# Side-chain swaps in a minibinder against a DUF1788 domain-containing protein

Target, from Lactobacillales (possibly one domain of the protein): MRQITKRLDELREKIEVPGFFDNKGLGNEVGFYIFDYDPTDELVVREAIPQMKDYLERTQSRYKIQLFDMYDIILSFFEKRGYMEKNFQMEEKKGSLDWYEKMQKALKIATNNDYIVSYICEHLEEDAVIFITGIGKAYPIIRSHVILNNLQAVIENNPLILFFPGEYDDGKLKLFGKFEDDHYYRAFKIIEK

Starting binder, 63 residues: MLNILELLIALKEAEEGKEGALEKVKEVLKKYYKGKTISEEEAIGKGIIYGIDEKEVKEALKQ

The two are predicted to dock like this:
Amino acid sequence: MRQITKRLDELREKIEVPGFFDNKGLGNEVGFYIFDYDPTDELVVREAIPQMKDYLERTQSRYKIQLFDMYDIILSFFEKRGYMEKNFQMEEKKGSLDWYEKMQKALKIATNNDYIVSYICEHLEEDAVIFITGIGKAYPIIRSHVILNNLQAVIENNPLILFFPGEYDDGKLKLFGKFEDDHYYRAFKIIEK
Amino acid sequence: MLNILELLIALKEAEEGKEGALEKVKEVLKKYYKGKTISEEEAIGKGIIYGIDEKEVKEALKQ
Repeated sequence: MRQITKRLDELREKIEVPGFFDNKGLGNEVGFYIFDYDPTDELVVREAIPQMKDYLERTQSRYKIQLFDMYDIILSFFEKRGYMEKNFQMEEKKGSLDWYEKMQKALKIATNNDYIVSYICEHLEEDAVIFITGIGKAYPIIRSHVILNNLQAVIENNPLILFFPGEYDDGKLKLFGKFEDDHYYRAFKIIEK
Repeated sequence: MLNILELLIALKEAEEGKEGALEKVKEVLKKYYKGKTISEEEAIGKGIIYGIDEKEVKEALKQ
């Protein structure tokens, strides 16, 4: 087992390699990567991400790092619509067991009007490496294989790193080391555990 | 109403370091576990990513 801080240093070093951002010229479409980690390291990873962004942007000017946290995007949807107070009252009237599905429908997950995909595409800059965070916070409203599949369809020119509190092995995503998701084979585990 | 939204708010307050936020997270996890909105395993995963270990989550769910 390898220390999270060493694995985070290796991640930064791999992104720093000249040509990482331009990897699409090797016949691959877009470099989608997964950085999986032990969920107990979440707070260390969470603190390291903005530090890594600042370092990479300070030490070169070829690209920037854009952070997209799934949890923050979902909250922004409800904050912008003024739904916070109304949403509390809705649960009391309708019961709780189907409301994850109602949230997914409101966000239009995996449709042509998917709010999360649209948000990312509207804010994405040409010269950016994409960091996707907040998967554990947002579960089960959005699942990792779903967001990866949906972004793969529309992101053509930006490398993407999904920070995953769990295990990614042989295309299998296992959130928190416990919740098996559908397979996703079009990504690479960027740093071995 | 929006069980997940109440949890999302509690998690946001914990990220901001607000006093009592982690106790609020545990209270919300218990509420949703008792109401069968989340499983014990889901509650543990949510707690762990905020530094609440598995044993502590399990104790909170029993109260």

The site had two neighbouring regions. Binder helix 1 lay along a largely hydrophobic surface including target Y71, L75, M84, F88 and I141, while helix 3 met target P39, T40, the G136–Y139 stretch, F176, K178 and F179. All structures and effects on binding described here were computed, and none was measured. Each design was made from, and compared with, the best one so far, called the incumbent. Swaps always refer to the binder.

## Helix 1 and the target backbone at G136–Y139

Design 1 combined I9V with K46R, and predicted affinity decreased. Binder I9 had rested against target M84 and F88, while binder K46 had hydrogen-bonded to the backbone of target G136, K137 and Y139. Arginine keeps the charge, but its broad, flat tip may fit those carbonyls less well than lysine's compact amine. No reliable pose emerged to test this idea.

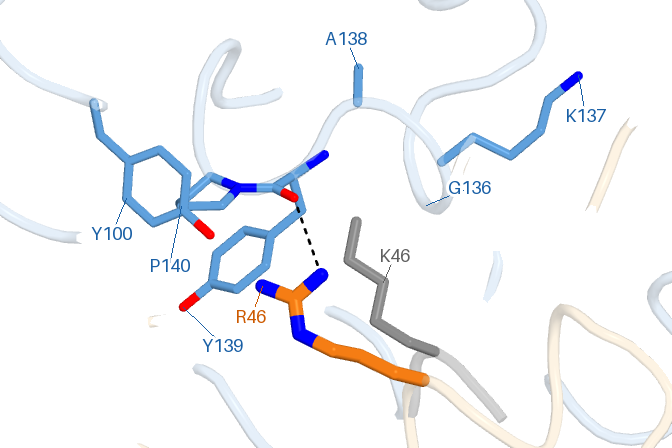
K46R near target G136–Y139, with the old side chain in gray, the new one in orange and target residues in blue. Only one of the repeated predictions is pictured each time, with dashes for its possible hydrogen bonds; the text follows the consensus of the predictions, so the two can differ.

With N3Q and K46P, design 2 had a much weaker modelled interaction. Binder N3 had lain against target E91. The variant could not be placed with confidence, but proline at 46 is the likelier cause, since it cannot donate lysine's hydrogen bonds and tends to disrupt helices.

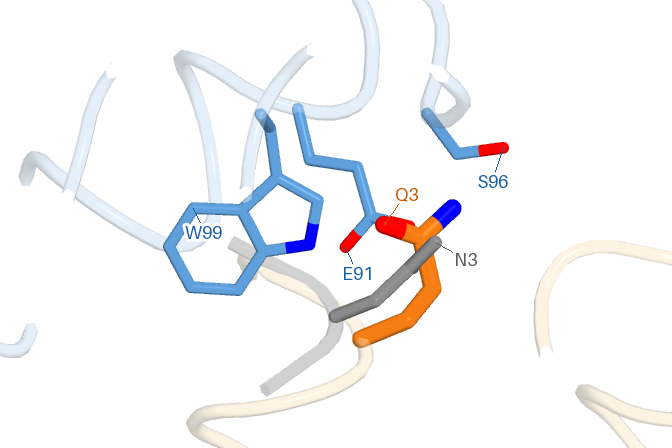
N3Q near target E91, S96 and W99, with the variant laid onto the earlier pose.

Design 3 paired L8F with K46R; predicted affinity fell steeply. Binder L8 had nestled among target Y71, L75 and I141, where a rigid ring may be too bulky. The pose was again uncertain, and K46R could share the blame.

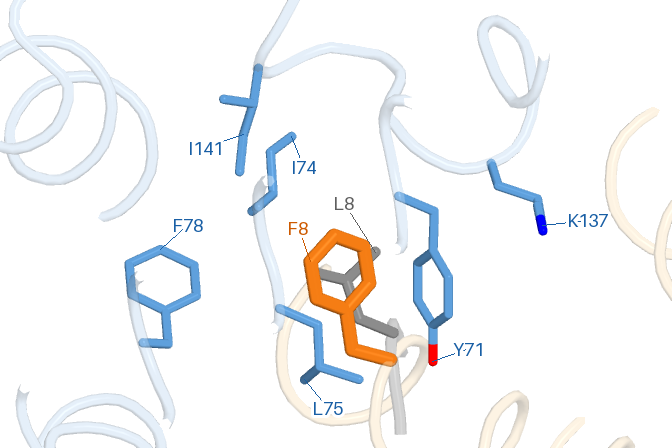
L8F among target Y71, L75, F78 and I141.

## The K178 edge and the face of helix 1

L2K and E41D, in design 4, strengthened the modelled interaction. Binder D41 kept glutamate's contacts with target K178 and F179 and added a salt bridge to K178, suggesting that the shorter acid placed its charge better. Position 2 traded a glancing contact with target E91 for one with L97. The swaps' contributions could not be separated, and both entered the new incumbent.

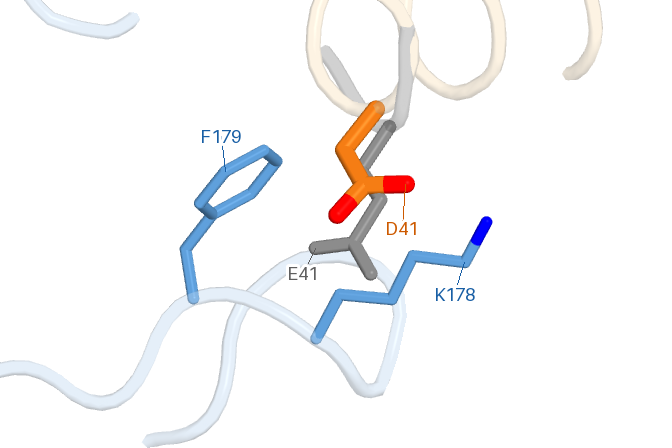
E41D beside target K178 and F179.

Design 5 carried L5V and E54Y, and predicted affinity dropped sharply. In the incumbent, binder L5 leaned on target F78, and binder E54 only grazed target K178. Valine has less reach and tyrosine removes a negative charge near that lysine, but without a dependable pose either explanation remained tentative.

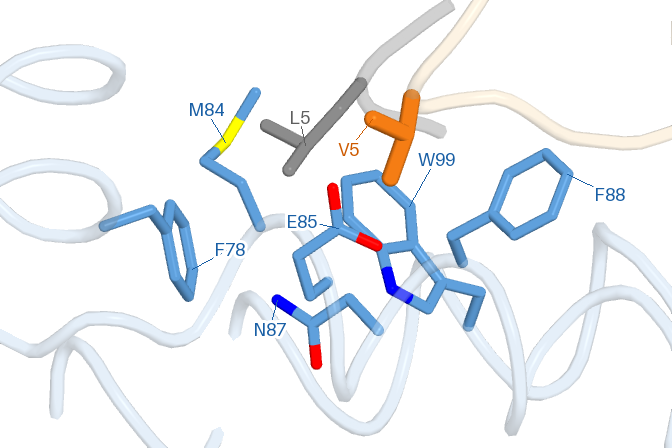
L5V near target F78, M84 and F88.

In design 6, N3K and K12T left the modelled interaction far weaker. Binder N3 had scarcely met target F88, whereas binder K12 had lain along target Y71 and L75, formed a backbone hydrogen bond with Y71 and paired with D72. Short, neutral threonine probably could not replace it, although no clear pose was obtained.

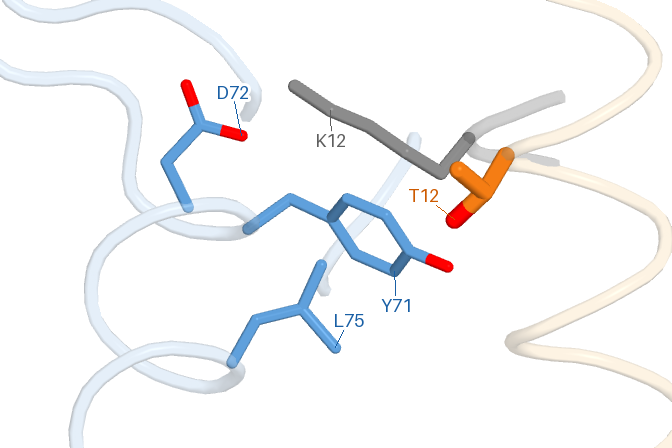
K12T facing target Y71, D72 and L75.

Design 7 introduced D41W and G51I, with a large decrease in predicted affinity and no trustworthy pose. Tryptophan cannot preserve the salt bridge to target K178. Isoleucine also added bulk at a loop glycine near target L43, where it may have strained the binder's backbone.

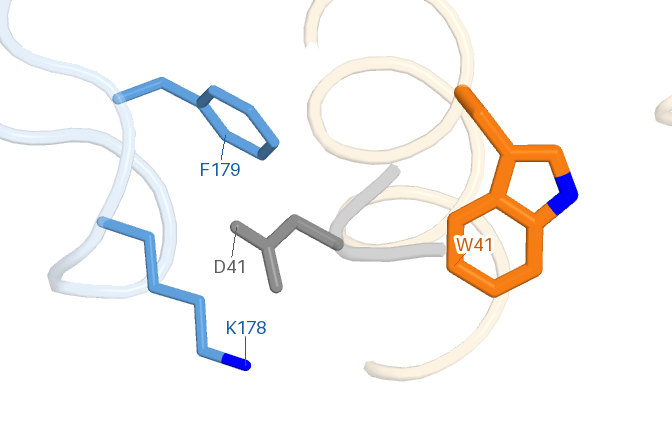
D41W beside target K178 and F179, with the variant laid onto the earlier pose.

The swaps I4V and E15R made the modelled interaction of design 8 much weaker. Binder position 4 moved from target W99 and M103 to Y100. At 15, a salt bridge with target K137 gave way to a like-charge approach to target R46, and binder K12 lost its link to target D72. Charge repulsion plausibly contributed, despite some new contacts elsewhere.

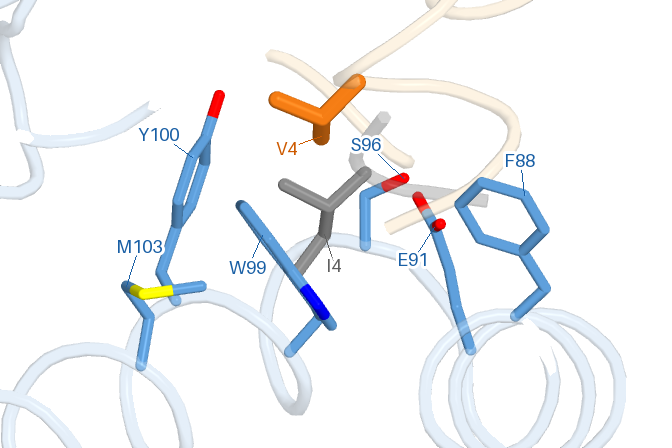
I4V near target W99, Y100 and M103.

## Helix 3 and its neighbours

Design 9 contained only E42Y, and predicted affinity increased. The binder's glutamate had hydrogen-bonded to target Y100 and touched F179. Tyrosine instead lay against target Y139 and P140 and hydrogen-bonded to the Y139 backbone, suggesting that this ring-lined patch preferred a more hydrophobic, uncharged partner. Binder I4 also gained target P140, and binder E15 paired with target R46. This design became the incumbent.

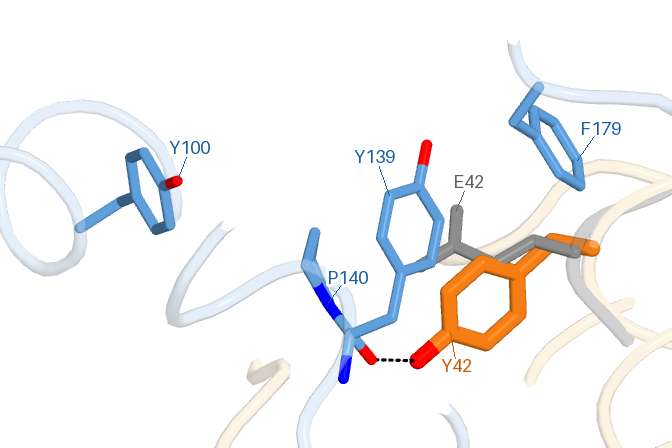
E42Y among target Y100, Y139, P140 and F179.

I48Q weakened the modelled interaction in design 10. Glutamine touched target P39 and T40 just as isoleucine had, but a polar amide is probably a poorer cover for that surface. Farther away, binder L5 lost target F78, and binder E15 switched from target R46 to K137, close to the like-charged D72.

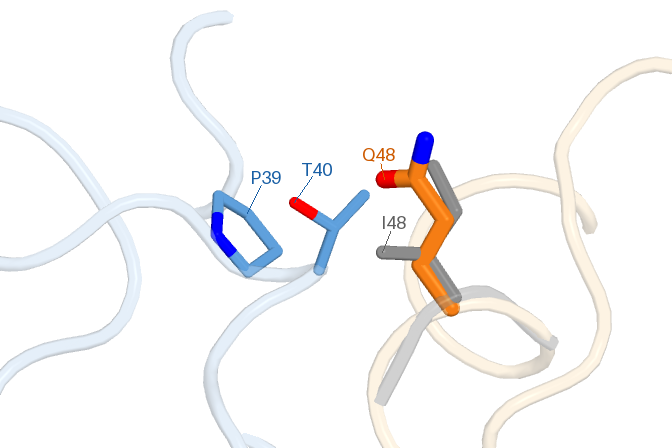
I48Q against target P39 and T40.

In design 11, I49V greatly reduced predicted affinity. Valine kept the contacts with target G136, K137 and F176 and the backbone hydrogen bond to R46, but no longer reached target E42. The pose shifted, taking binder I4 off target P140 and binder L8 off I141. Isoleucine's extra carbon thus appeared to help seat the whole binder.

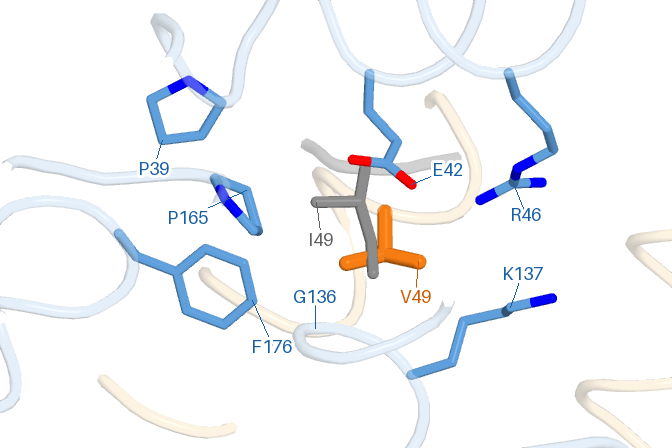
I49V near target E42, R46, G136, K137 and F176.

Design 12, with E54A in helix 4, showed a far weaker modelled interaction. The glutamate had only brushed target K178, and alanine made no lasting contact, yet the binder shifted and its I4 left target P140. So faint a contact does not explain the size of the loss; longer-range attraction to K178 is one possibility.

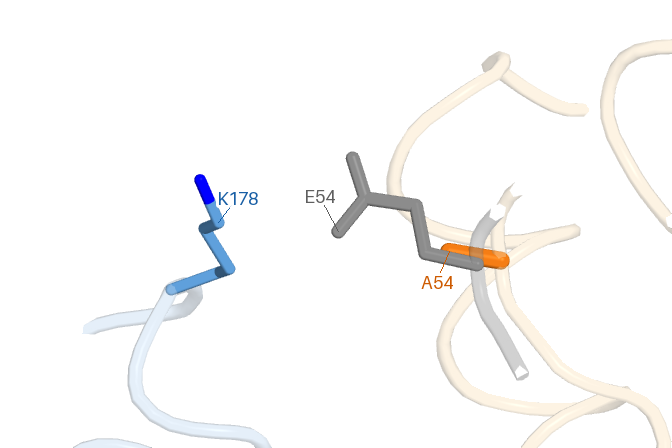
E54A near target K178.

Y50W left predicted affinity essentially unchanged in design 13. Tryptophan settled against target Y71 and K137, which tyrosine had only skimmed. The added contact brought no evident benefit, and the incumbent kept Y50.

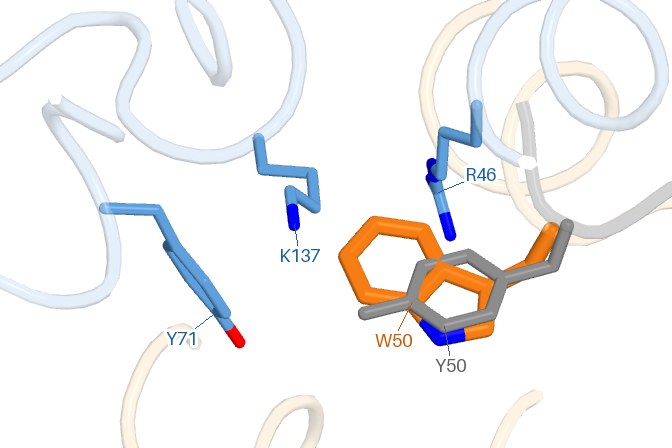
Y50W near target R46, Y71 and K137.

## Charged and hydrophobic contacts across both helices

Design 14 tested K12A alone, and the modelled interaction weakened greatly. Alanine retained only a faint touch on target Y71, losing the hydrogen bond, the L75 contact and the salt bridge to D72. Binder D41 also parted from target K178. As design 6 had suggested, position 12 seemed to need lysine's length, its charge or both.

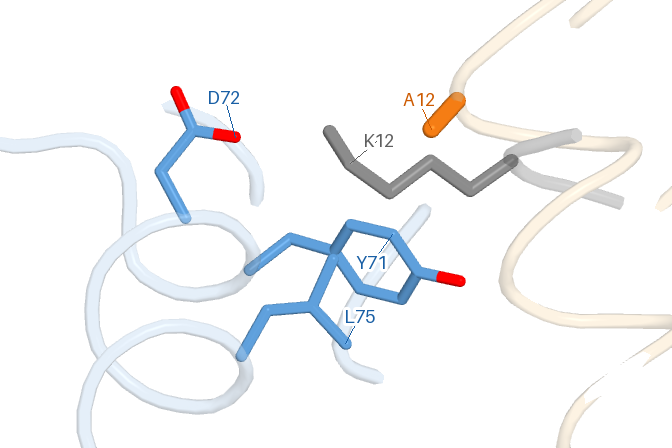
K12A facing target Y71, D72 and L75.

D41E and I44L together caused a large fall in predicted affinity in design 15. Binder E41 touched target F179 but lost K178, while position 44 stayed at the fringe of that lysine. The pose moved, and helix 1 lost contacts with target P140 and I141. This agreed with a preference for aspartate at 41, though I44L may have contributed.

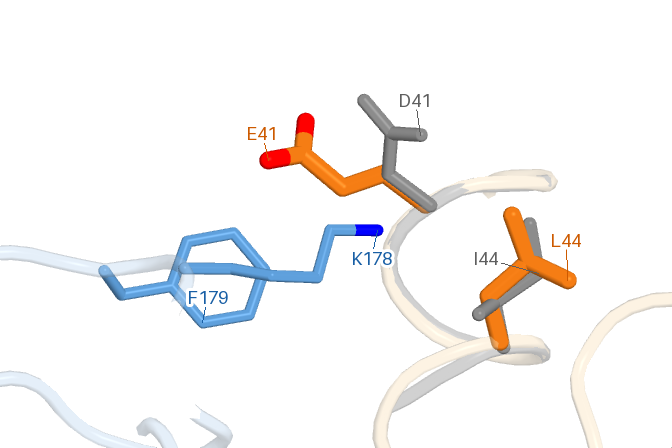
D41E and I44L near target K178 and F179, with the old binder laid onto the new pose.

Design 16 brought E6R and Y42L, and the modelled interaction grew stronger. Binder E6 had lacked a steady partner, whereas arginine lay on target F88 and formed a salt bridge with E92. Binder L42 gave up tyrosine's hydrogen bond and P140 contact but fitted against target Y139 and F179, so hydrophobic contact apparently sufficed there. Binder E15 also regained target K137. Neither swap was tested alone, and both passed into the incumbent.

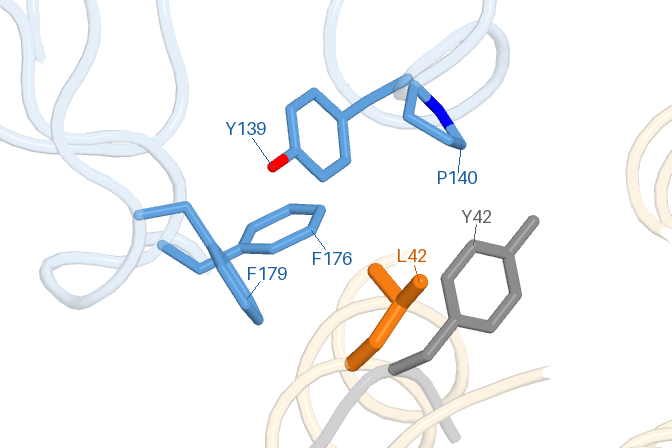
Y42L near target Y139, P140, F176 and F179.

For design 17, K46H and I48Q, predicted affinity was much lower. Histidine kept hydrogen bonds to the backbone of target G136 and Y139 and touched F176, but lost the bond to K137. Binder Q48 remained on target P39 and T40, while a shift in pose cost binder I4 and L5 hydrophobic contacts. I48Q had already been unfavorable alone, so histidine's share was uncertain.

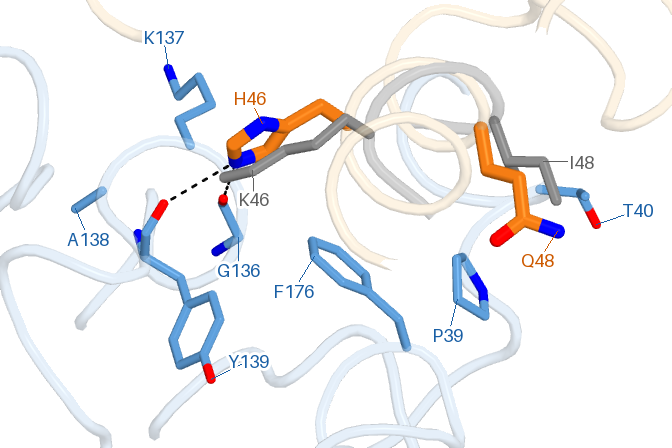
K46H and I48Q near target P39, T40, G136–Y139 and F176.

Design 18 combined K2L with A10S, markedly weakening the modelled interaction. Binder K2 had by then come to rest on target Y100, whereas leucine only grazed target E91 and S96. Position 10 had no steady partner in either form, though serine may have destabilized the helix. Binder L8 lost target A138, and binder Y50 lost a hydrogen bond to target Y71.

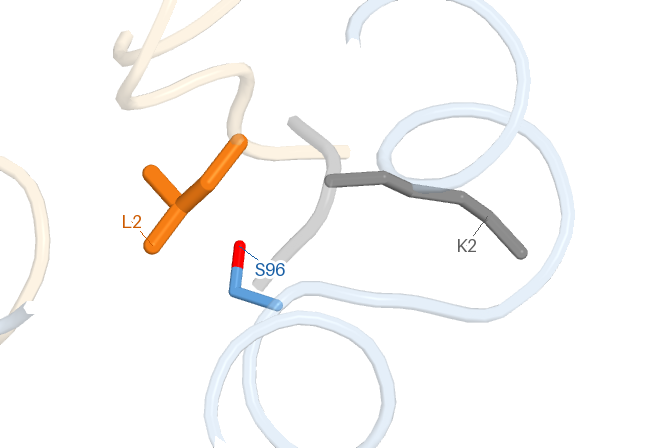
K2L near target S96, with the old binder laid onto the new pose.

## The complete interface

Design 16 was the best overall, carrying L2K, E6R, E41D and E42L relative to the start. Its predicted affinity was far higher than the starting binder's, and its interface was modelled with confidence.

Final sequence: MKNILRLLIALKEAEEGKEGALEKVKEVLKKYYKGKTISEDLAIGKGIIYGIDEKEVKEALKQ

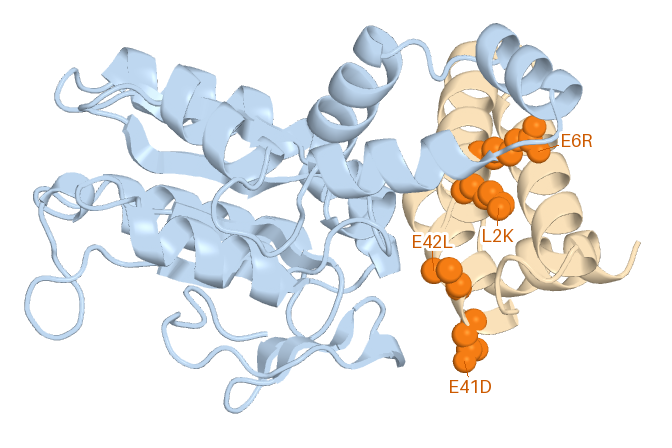
The final complex, with the target in pale blue, the binder in pale orange and side chains that differ from the start as orange spheres.

On helix 1, the predictions favored aliphatic side chains at binder I4, L5 and L8, covering target F78, A138, P140 and I141. They also favored complementary charges: binder K12 at target D72, binder E15 at target R46 and K137, and binder R6 at target E92, with binder K2 resting on target Y100. Among these, only position 12 was tested alone.

On helix 3, they favored a short acid at 41 for target K178, a hydrophobic residue at 42 for target Y139, lysine at 46 for the target backbone, and isoleucines at 48 and 49 for the surface from target P39 to F176. Either tyrosine or tryptophan served at 50. The predictions argued against shortening binder K12 or I49, making 48 polar, or removing the peripheral acid at 54. Less directly, they disfavored replacing binder K46, adding bulk at 8 or 41, and placing a positive charge at 15.